Designing a nanobody against ribosomal protein bS6

The target is small ribosomal subunit protein bS6 from Eubacteriales: MNKYELVYVLSTTQGDEAVAAASEKVQALVASKGTVTNVEEWGRRKLAYEIRDEKEGFYVVVNFEAAADAPYEIDRILKINEDVLRYLLIRKDN

The starting nanobody, numbered sequentially along its chain, is: EVQLVESGGGVVQPGGSLRLSCVASRISFILGPVAWYRQTPGNQRDWLATISYSGFTNYADSVKGRFTVSRDNAKNTVYLQMNSLRPEDTALYYCRDEFFDYWGQGTLVTVSS

The predicted pose of the binder on its target:
């Protein structure tokens, strides 16, 4: 089991309920591949630069534990998720 | 606009120590990983260390044991503690926001022999 940290930024253009649903789906994906140990919702923030013509995003940080192959599937699914503007997945080095 | 600002560089004797700071000026919080790099004239920037939001750290072999990266999320600041400095550590040191790919302006470290 490895420790991971996922930072993701959601599009906010469809309103608060859509953001909450999108975040729930990402967290469910992570939970399907491992054990979520912490979730920090930082909320709506200005982006450092525009992504897909959006100047704002909804930031979430998720810490989780999973087998070494979990990041591949999470990365594959998040890559095609239209609600996710940006994400980065980091493995804790031992 | 987003700006990262390094500080803490200077001139130090071999064996000495310096602590560099990296602060984001226009984002209320650095939420992603931050890395430190260094560059000597005529060369590419070399990666040194990375720290995630939650404090996961990675180091290049060349600095492991001598350099320590840390962060204070309340102050929106990332630090690089450099110990046992050598003349070959002389370089321009940059921090980089790895989530948005922004660089700071750099801070010069000179280790005089």
């Amino acid at each position: 089991m490895n420790k991971y940290e996922l930072v993701y930024v959601l599009s906010t253009t469809q309103g608060d309920e859509a953001v909450a649903a999108a975040s729930e789906k990402v967290q469910a994906l992570v939970a399907s591949k491992g054990t979520v140990t912490n979730v920090e919702e930082w909320g709506r923030r200005k982006l450092a630069y525009e992504i897909r013509d959006e100047k704002e995003g909804f930031y979430v940080v998720v810490n989780f534990e999973a087998a070494a192959d979990a990041p591949y599937e999470i990365d594959r699914i998040l890559k095609i998720n239209e609600d996710v503007l940006r994400y980065l997945l980091i493995r804790k080095d031992n | 606009e987003v700006q990262l600002v390094e500080s803490g560089g200077g001139v130090v004797q071999p064996g000495g120590s310096l602590r560099l700071s990296c602060v984001a000026s226009r984002i209320s919080f650095i939420l992603g990983p931050v890395a430190w790099y260094r560059q000597t004239p005529g060369n590419q920037r070399d990666w040194l260390a990375t720290i995630s939001y939650s404090g996961f750290t990675n180091y290049a072999d060349s600095v492991k044991g001598r350099f320590t990266v840390s962060r204070d999320n309340a102050k929106n600041t990332v630090y690089l503690q450099m110990n046992s400095l050598r003349p070959e550590d002389t370089a321009l040191y940059y921090c980089r926001d790895e989530f948005f790919d922004y660089w700071g302006q750099g801070t010069l470290v000179t280790v005089s022999s």

Every structure here, and every gain, loss or tie, is a computational estimate rather than a measurement.

We begin by swapping N to D at binder position 58, where the asparagine in CDR2 rests against the target's D93. Is it correct to say that this design is predicted to outperform its parent, the starting nanobody? No, it underperforms, and no reliable binding pose emerges. A negative charge beside D93 probably invites repulsion.

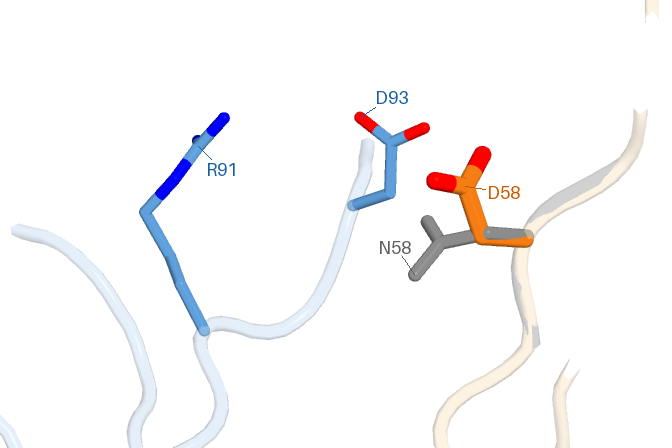
N to D at position 58 on the earlier pose, near target R91 and D93, with the old side chain gray, the new one orange and target residues blue. Only one of the repeated predictions is pictured each time, with dashes for its possible hydrogen bonds; the text counts only contacts that most of the models share.

Take F to Y at position 99. This CDR3 phenylalanine lies against the target's strand residues V7, V9, R86, Y87 and L88, and hydrogen bonds to R86 through the backbone. Is the predicted binding an improvement or a regression? A regression, with no trustworthy pose. The added hydroxyl may be hard to bury in this largely greasy patch.

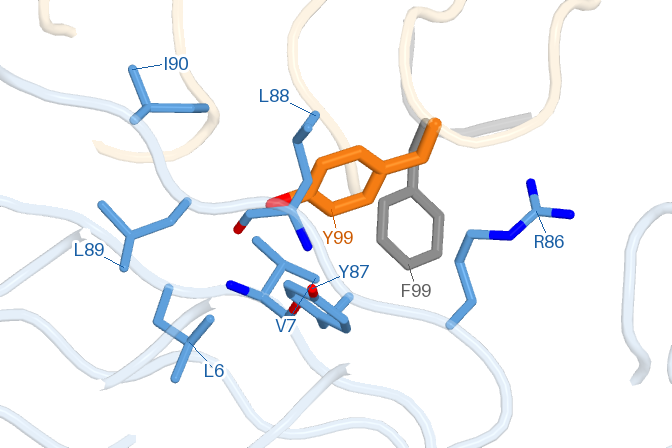
F to Y at position 99 on the earlier pose, near target V7, R86, Y87 and L88.

Now combine P to T at position 33 with N to K at position 58. The CDR1 proline touches the target's L88 and I90, and the asparagine its D93. Is modelled binding tightened or loosened? Loosened, by the look of it, and the pose is uncertain. Lysine might seem a natural partner for D93, but the pair fails to help, and we cannot separate the two swaps.

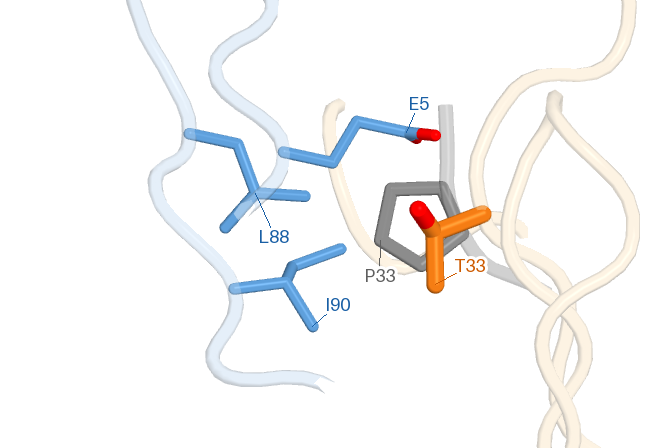
P to T at position 33, near target E5, L88 and I90.

Consider S to D at position 28 with Y to T at position 53. The serine grazes the target's R45. The tyrosine covers its E40, W42 and V61, hydrogen bonding to the first two and, through the backbone, to E5. Does this design outperform the parent in predicted binding? It does, and it becomes the parent. D28 forms a salt bridge with the target's K46, while T53 keeps the backbone bond, adds another bond to E5 and still touches W42. CDR1 also rearranges, putting I30 against W42 in place of F29 and L31. Either new polar contact could explain the gain.

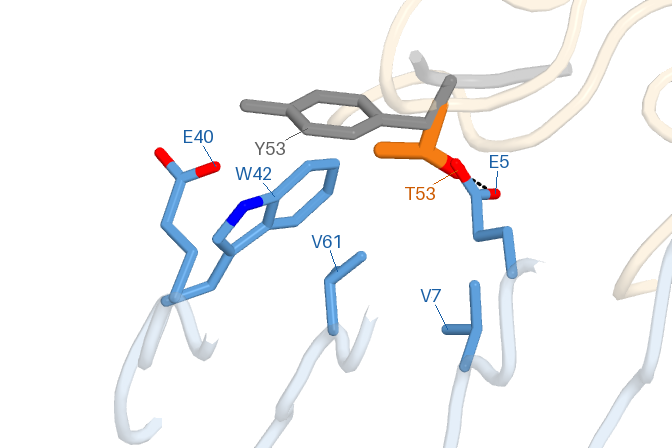
Y to T at position 53, near target E5, E40, W42 and V61.

What about I to R at position 30, where the isoleucine leans on the target's W42 and R45: a predicted improvement or a regression? A large regression, leaving no dependable pose. A positive charge near R45 is one suspect, but the contacts cannot establish the cause.

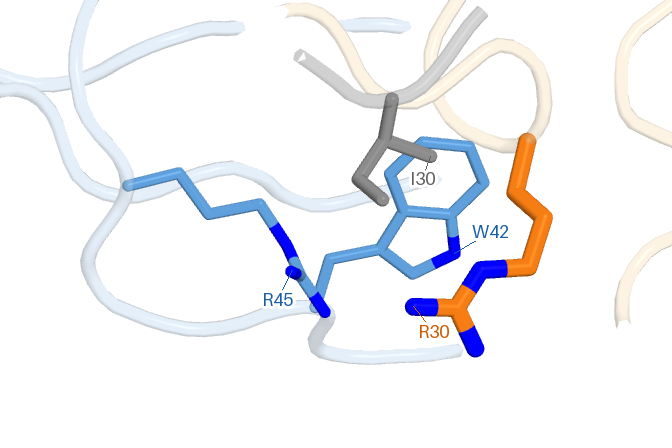
I to R at position 30 on the earlier pose, near target W42 and R45.

Next come N to L at position 58 and Y to H at position 59. In this parent, N58 hydrogen bonds to the backbone of the target's R91 and D93, and the binder's Y59 just brushes D93. Is binding expected to tighten or loosen? To loosen greatly, with no clear pose. Leucine's side chain cannot make those bonds, a plausible cost, though the histidine may share the blame.

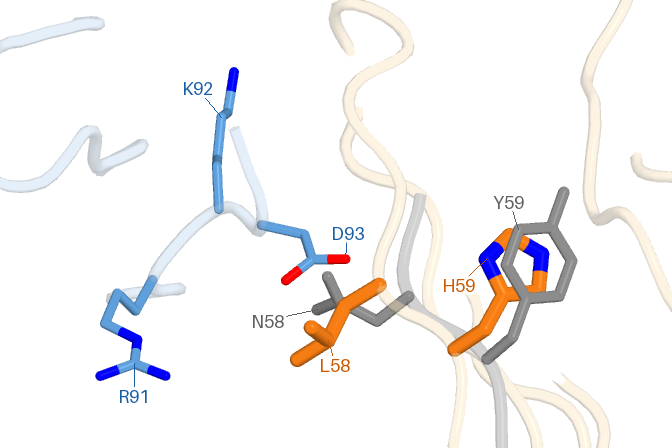
N to L at position 58 and Y to H at position 59, near target R91, K92 and D93.

Try P to I at position 33 with F to H at position 99. The proline meets the target's L88 and I90, and the phenylalanine the patch from V7 to L88 across the strands. Is this design predicted to beat the parent? No, it falls far short and finds no convincing pose. Histidine may be too polar for that patch, or isoleucine too bulky at 33.

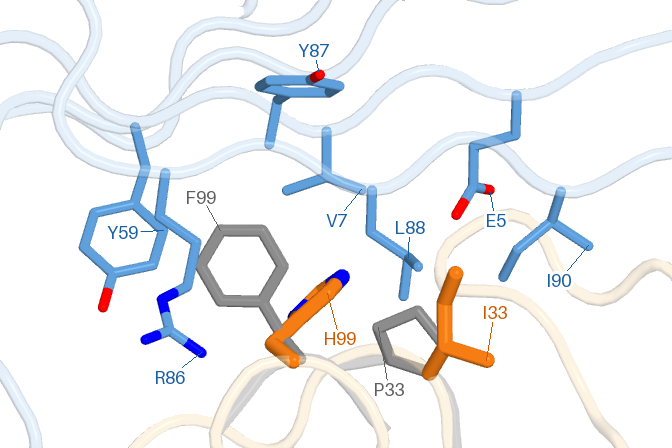
F to H at position 99 and P to I at position 33 on the earlier pose, near target V7, R86, L88 and I90.

Suppose we swap only F to R at position 99, giving up the ring against the target's V7, V9 and R86 to L88. Do the predictions show an improvement or a regression? A large regression, again without a credible pose. Burying a charge among hydrophobic residues, beside the positive R86, is probably costly.

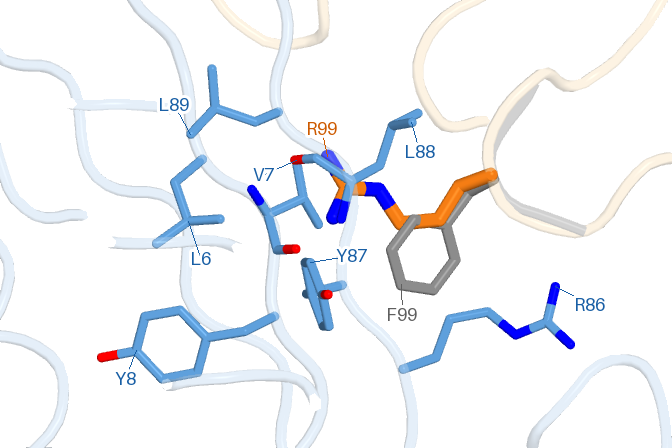
F to R at position 99 on the earlier pose, near target V7, R86, Y87 and L88.

Now take P to V at position 33 and F to L at position 99, two residues that share the target's L88 as a neighbor. Is predicted binding tightened or loosened? Tightened, it seems, and both swaps are carried forward. V33 keeps the contacts with L88 and I90. L99 holds R86, Y87 and L88, but gives up V7, V9 and the backbone bond, and the binder's Y102 loses its bond to the target's A48. Nonpolar side chains of modest size may fit these strands better, though neither swap can claim the gain alone.

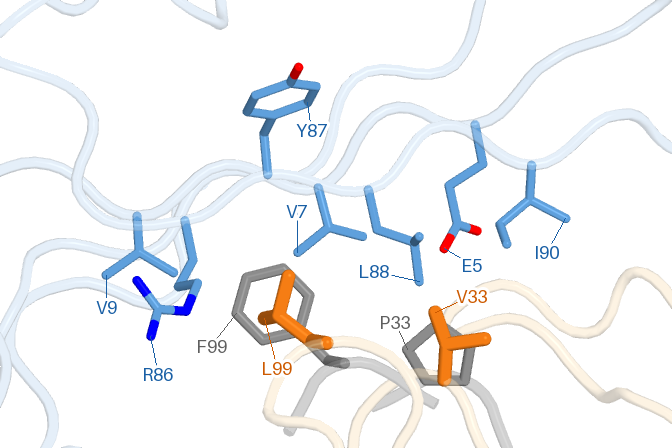
F to L at position 99 and P to V at position 33, near target R86, Y87, L88 and I90.

Consider L to V at position 99 with Y to F at position 102. The leucine spans the target's R86 to L88, while the CDR3 tyrosine hardly reaches its Y49. Is it correct that this design outperforms the parent in the model? No, it underperforms. F102 meets the target's A48 and F100 picks up R86, but V99 touches only L88. Valine is probably too short to cover the patch.

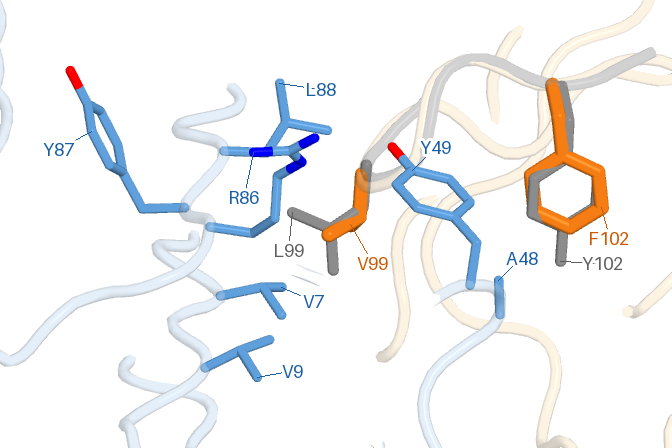
L to V at position 99 and Y to F at position 102, near target A48, Y49, R86 and L88.

We return to I to R at position 30, with the isoleucine still against the target's W42 and R45, but with V33 and L99 in the parent. Is it a predicted improvement or a regression? An improvement, and it is kept. R30 lies on W42, despite the like charge of R45 nearby. The binder's D28 gains a salt bridge with R45, and L31 returns to the target's W42 and Y59. Those gains may help, but the contacts do not explain why this swap fared so differently before. Its effect evidently depends on the rest of the binder.

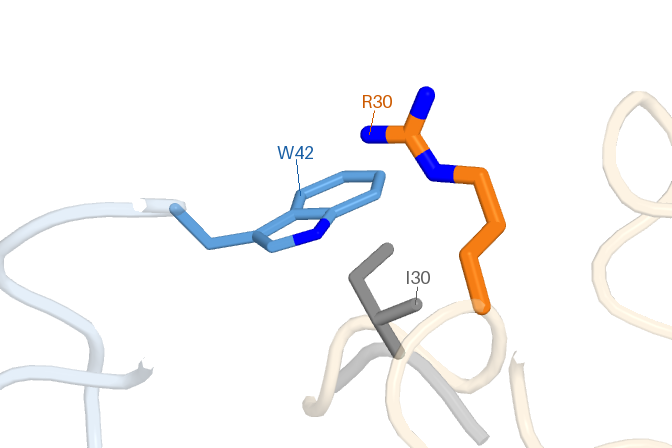
I to R at position 30 near target W42, with the old binder laid onto the new pose.

Next, I to L at position 27 comes with S to Y at position 54. The isoleucine touches the target's A48, and the serine hydrogen bonds to its E5 and N63. Is modelled binding tightened or loosened? Loosened, apparently. Y54 keeps the backbone bond to E5 and reaches the target's N38, E40, V61 and N63, but serine's other bonds disappear. L27 finds no stable partner, and D28 loses its salt bridge, although R30 gains one with E40. A wider footprint may not repay those losses.

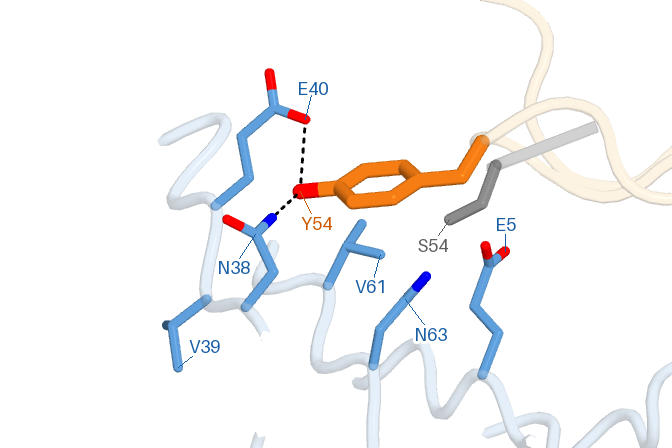
S to Y at position 54, near target E5, N38, E40 and N63.

Take Y to I at position 102, where the tyrosine now sits against the target's A48. Is this design predicted to outperform the parent? Yes, and it takes over as parent. I102 settles against the target's Y49 instead. A compact hydrophobic side chain may suit that loop's aromatic ring better, and since this swap comes alone, the credit is its own.

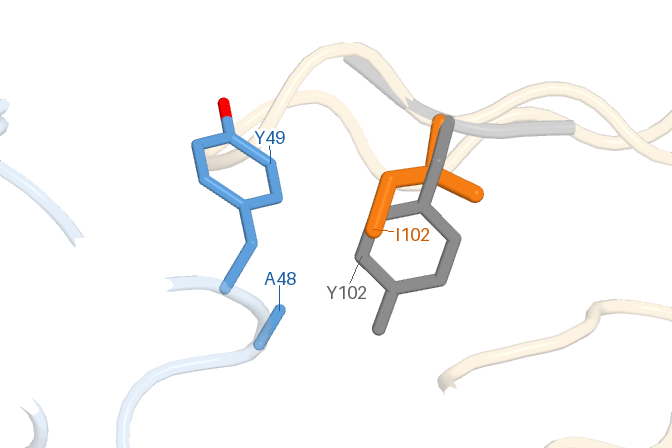
Y to I at position 102, near target A48 and Y49.

Now pair S to E at position 52 with E to F at position 98. The serine hydrogen bonds to the target's E5 and touches I90, while the glutamate only skims L88. Should we expect an improvement or a regression in binding? A large regression, with no reliable pose. Replacing a hydrogen bond to E5 with a longer, like-charged side chain is the likeliest problem, though F98 may contribute.

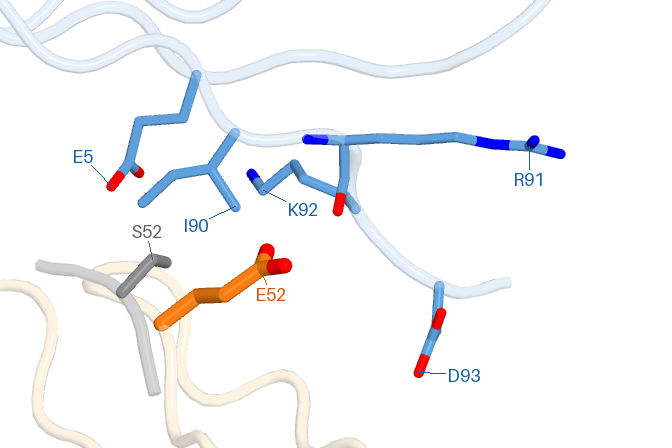
S to E at position 52, near target E5 and I90.

Consider D to I at position 28 with S to G at position 54. The aspartate pairs with the target's R45, and the serine bonds to its E5 and N63. Is predicted binding tightened or loosened? Loosened, and by a lot. I28 rests on the target's K46 without a salt bridge, and G54 retains only the backbone bond to E5. The loss of both sets of polar contacts probably matters, but we cannot apportion it.

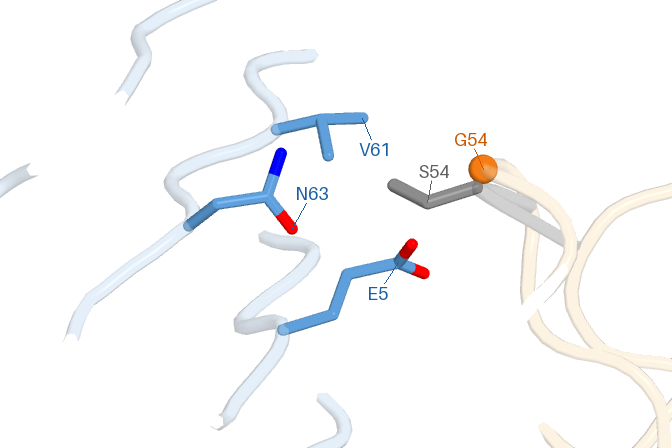
S to G at position 54, near target E5, V61 and N63.

Suppose we restore two starting residues, with D to S at position 28 and T to Y at position 53. The aspartate bridges to the target's R45, and the threonine bonds to its E5. Does this design outperform the parent in predicted binding? It does, and it becomes the parent. S28 scarcely touches the target's K46, but Y53 keeps the backbone bond and covers V7, W42 and V61, while R30 and L31 leave W42. The binder's E1, V2 and F29 gain contacts along the target's L47 to Y49 loop. The opposite swaps helped earlier, so the intervening changes may have altered which arrangement fits best.

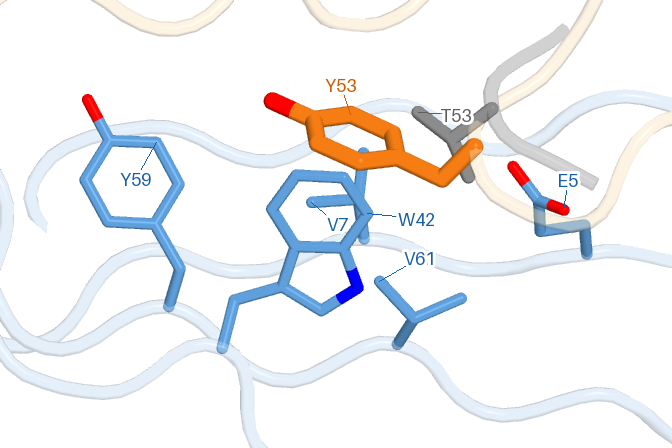
T to Y at position 53, near target E5, V7, W42 and V61.

What of Y to F at position 53, which removes the hydroxyl from the ring lying on the target's V7, W42 and V61: a predicted improvement or a regression? Neither; it performs on par, and the parent stays. F53 keeps those contacts and the backbone bond to E5, and adds the target's Y59, while L99 slips off L88. In this parent the ring seems to matter more than its hydroxyl.

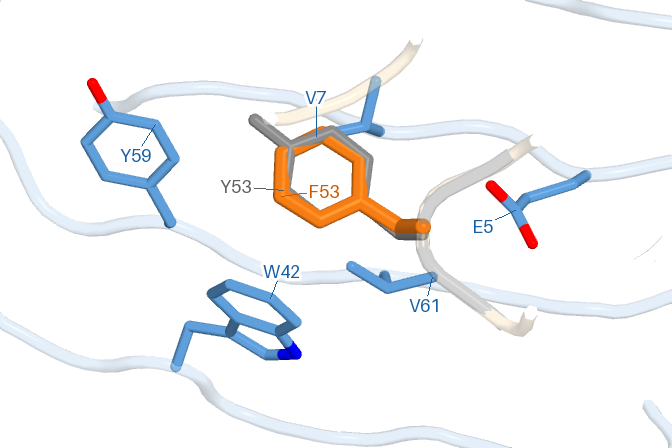
Y to F at position 53, near target V7, W42, Y59 and V61.

Take R to W at position 30 with L to V at position 99. The arginine lies along the target's R45, and the leucine touches its V7, R86, Y87 and L88. Is binding expected to tighten or loosen? To loosen sharply. W30 covers W42 and R45, but V99 again reaches only L88, and the binder's R26 comes near the target's like-charged K46. Both designs with V99 lose ground, suggesting it is too short, although it never appears alone.

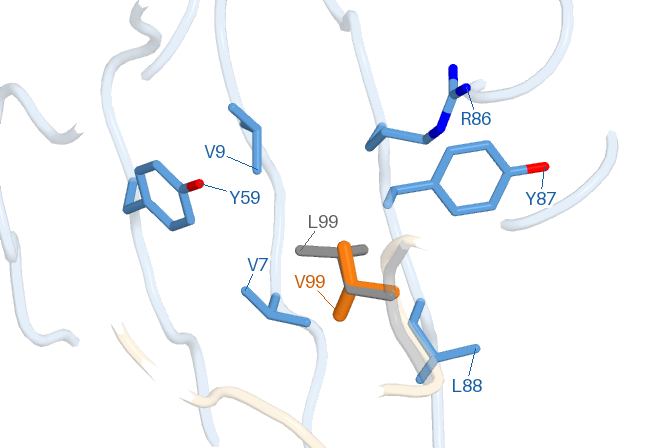
L to V at position 99, near target V7, R86, Y87 and L88.

The best design overall is the one that restores S28 and Y53. It differs from the start by R30, V33, L99 and I102, and is predicted to bind far better, with a confidently modelled interface.

Its sequence is: EVQLVESGGGVVQPGGSLRLSCVASRISFRLGVVAWYRQTPGNQRDWLATISYSGFTNYADSVKGRFTVSRDNAKNTVYLQMNSLRPEDTALYYCRDELFDIWGQGTLVTVSS

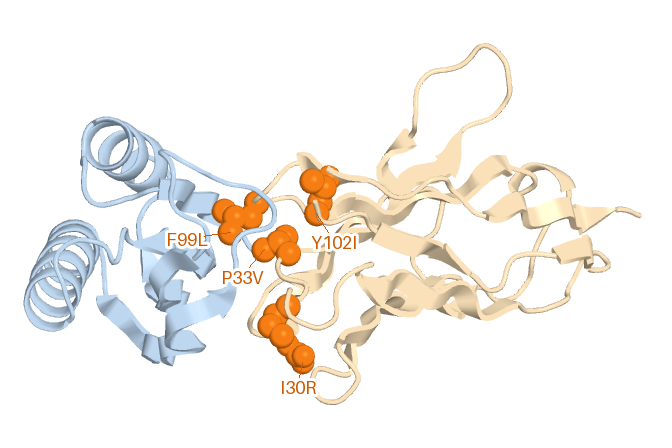
The whole final complex, with the target pale blue, the binder pale orange and side chains that differ from the start as orange spheres.

So what does this target want? On its strands, the predictions favor nonpolar side chains of the right reach: leucine at binder position 99 against V7 and R86 to L88, together with valine at 33 against L88 and I90. Designs with tyrosine, histidine, arginine or the shorter valine at 99 all fare worse. The target's L47 to Y49 loop is held by the binder's V2, F29 and F100, with isoleucine favored at 102.

In CDR2, the predictions favor keeping small hydrogen-bonding serines at 52 and 54 for the target's E5 and N63, and asparagine at 58 for the backbone of R91 and D93. Between them, the binder's F56 covers the target's K3 to E5 and K92, though no swap tests it. Negative charges facing E5 or D93 look best avoided. An aromatic ring at 53 and arginine at 30 suit the best design, but positions 28, 30 and 53, around the target's W42 and R45, depend on context and need rechecking whenever the parent changes.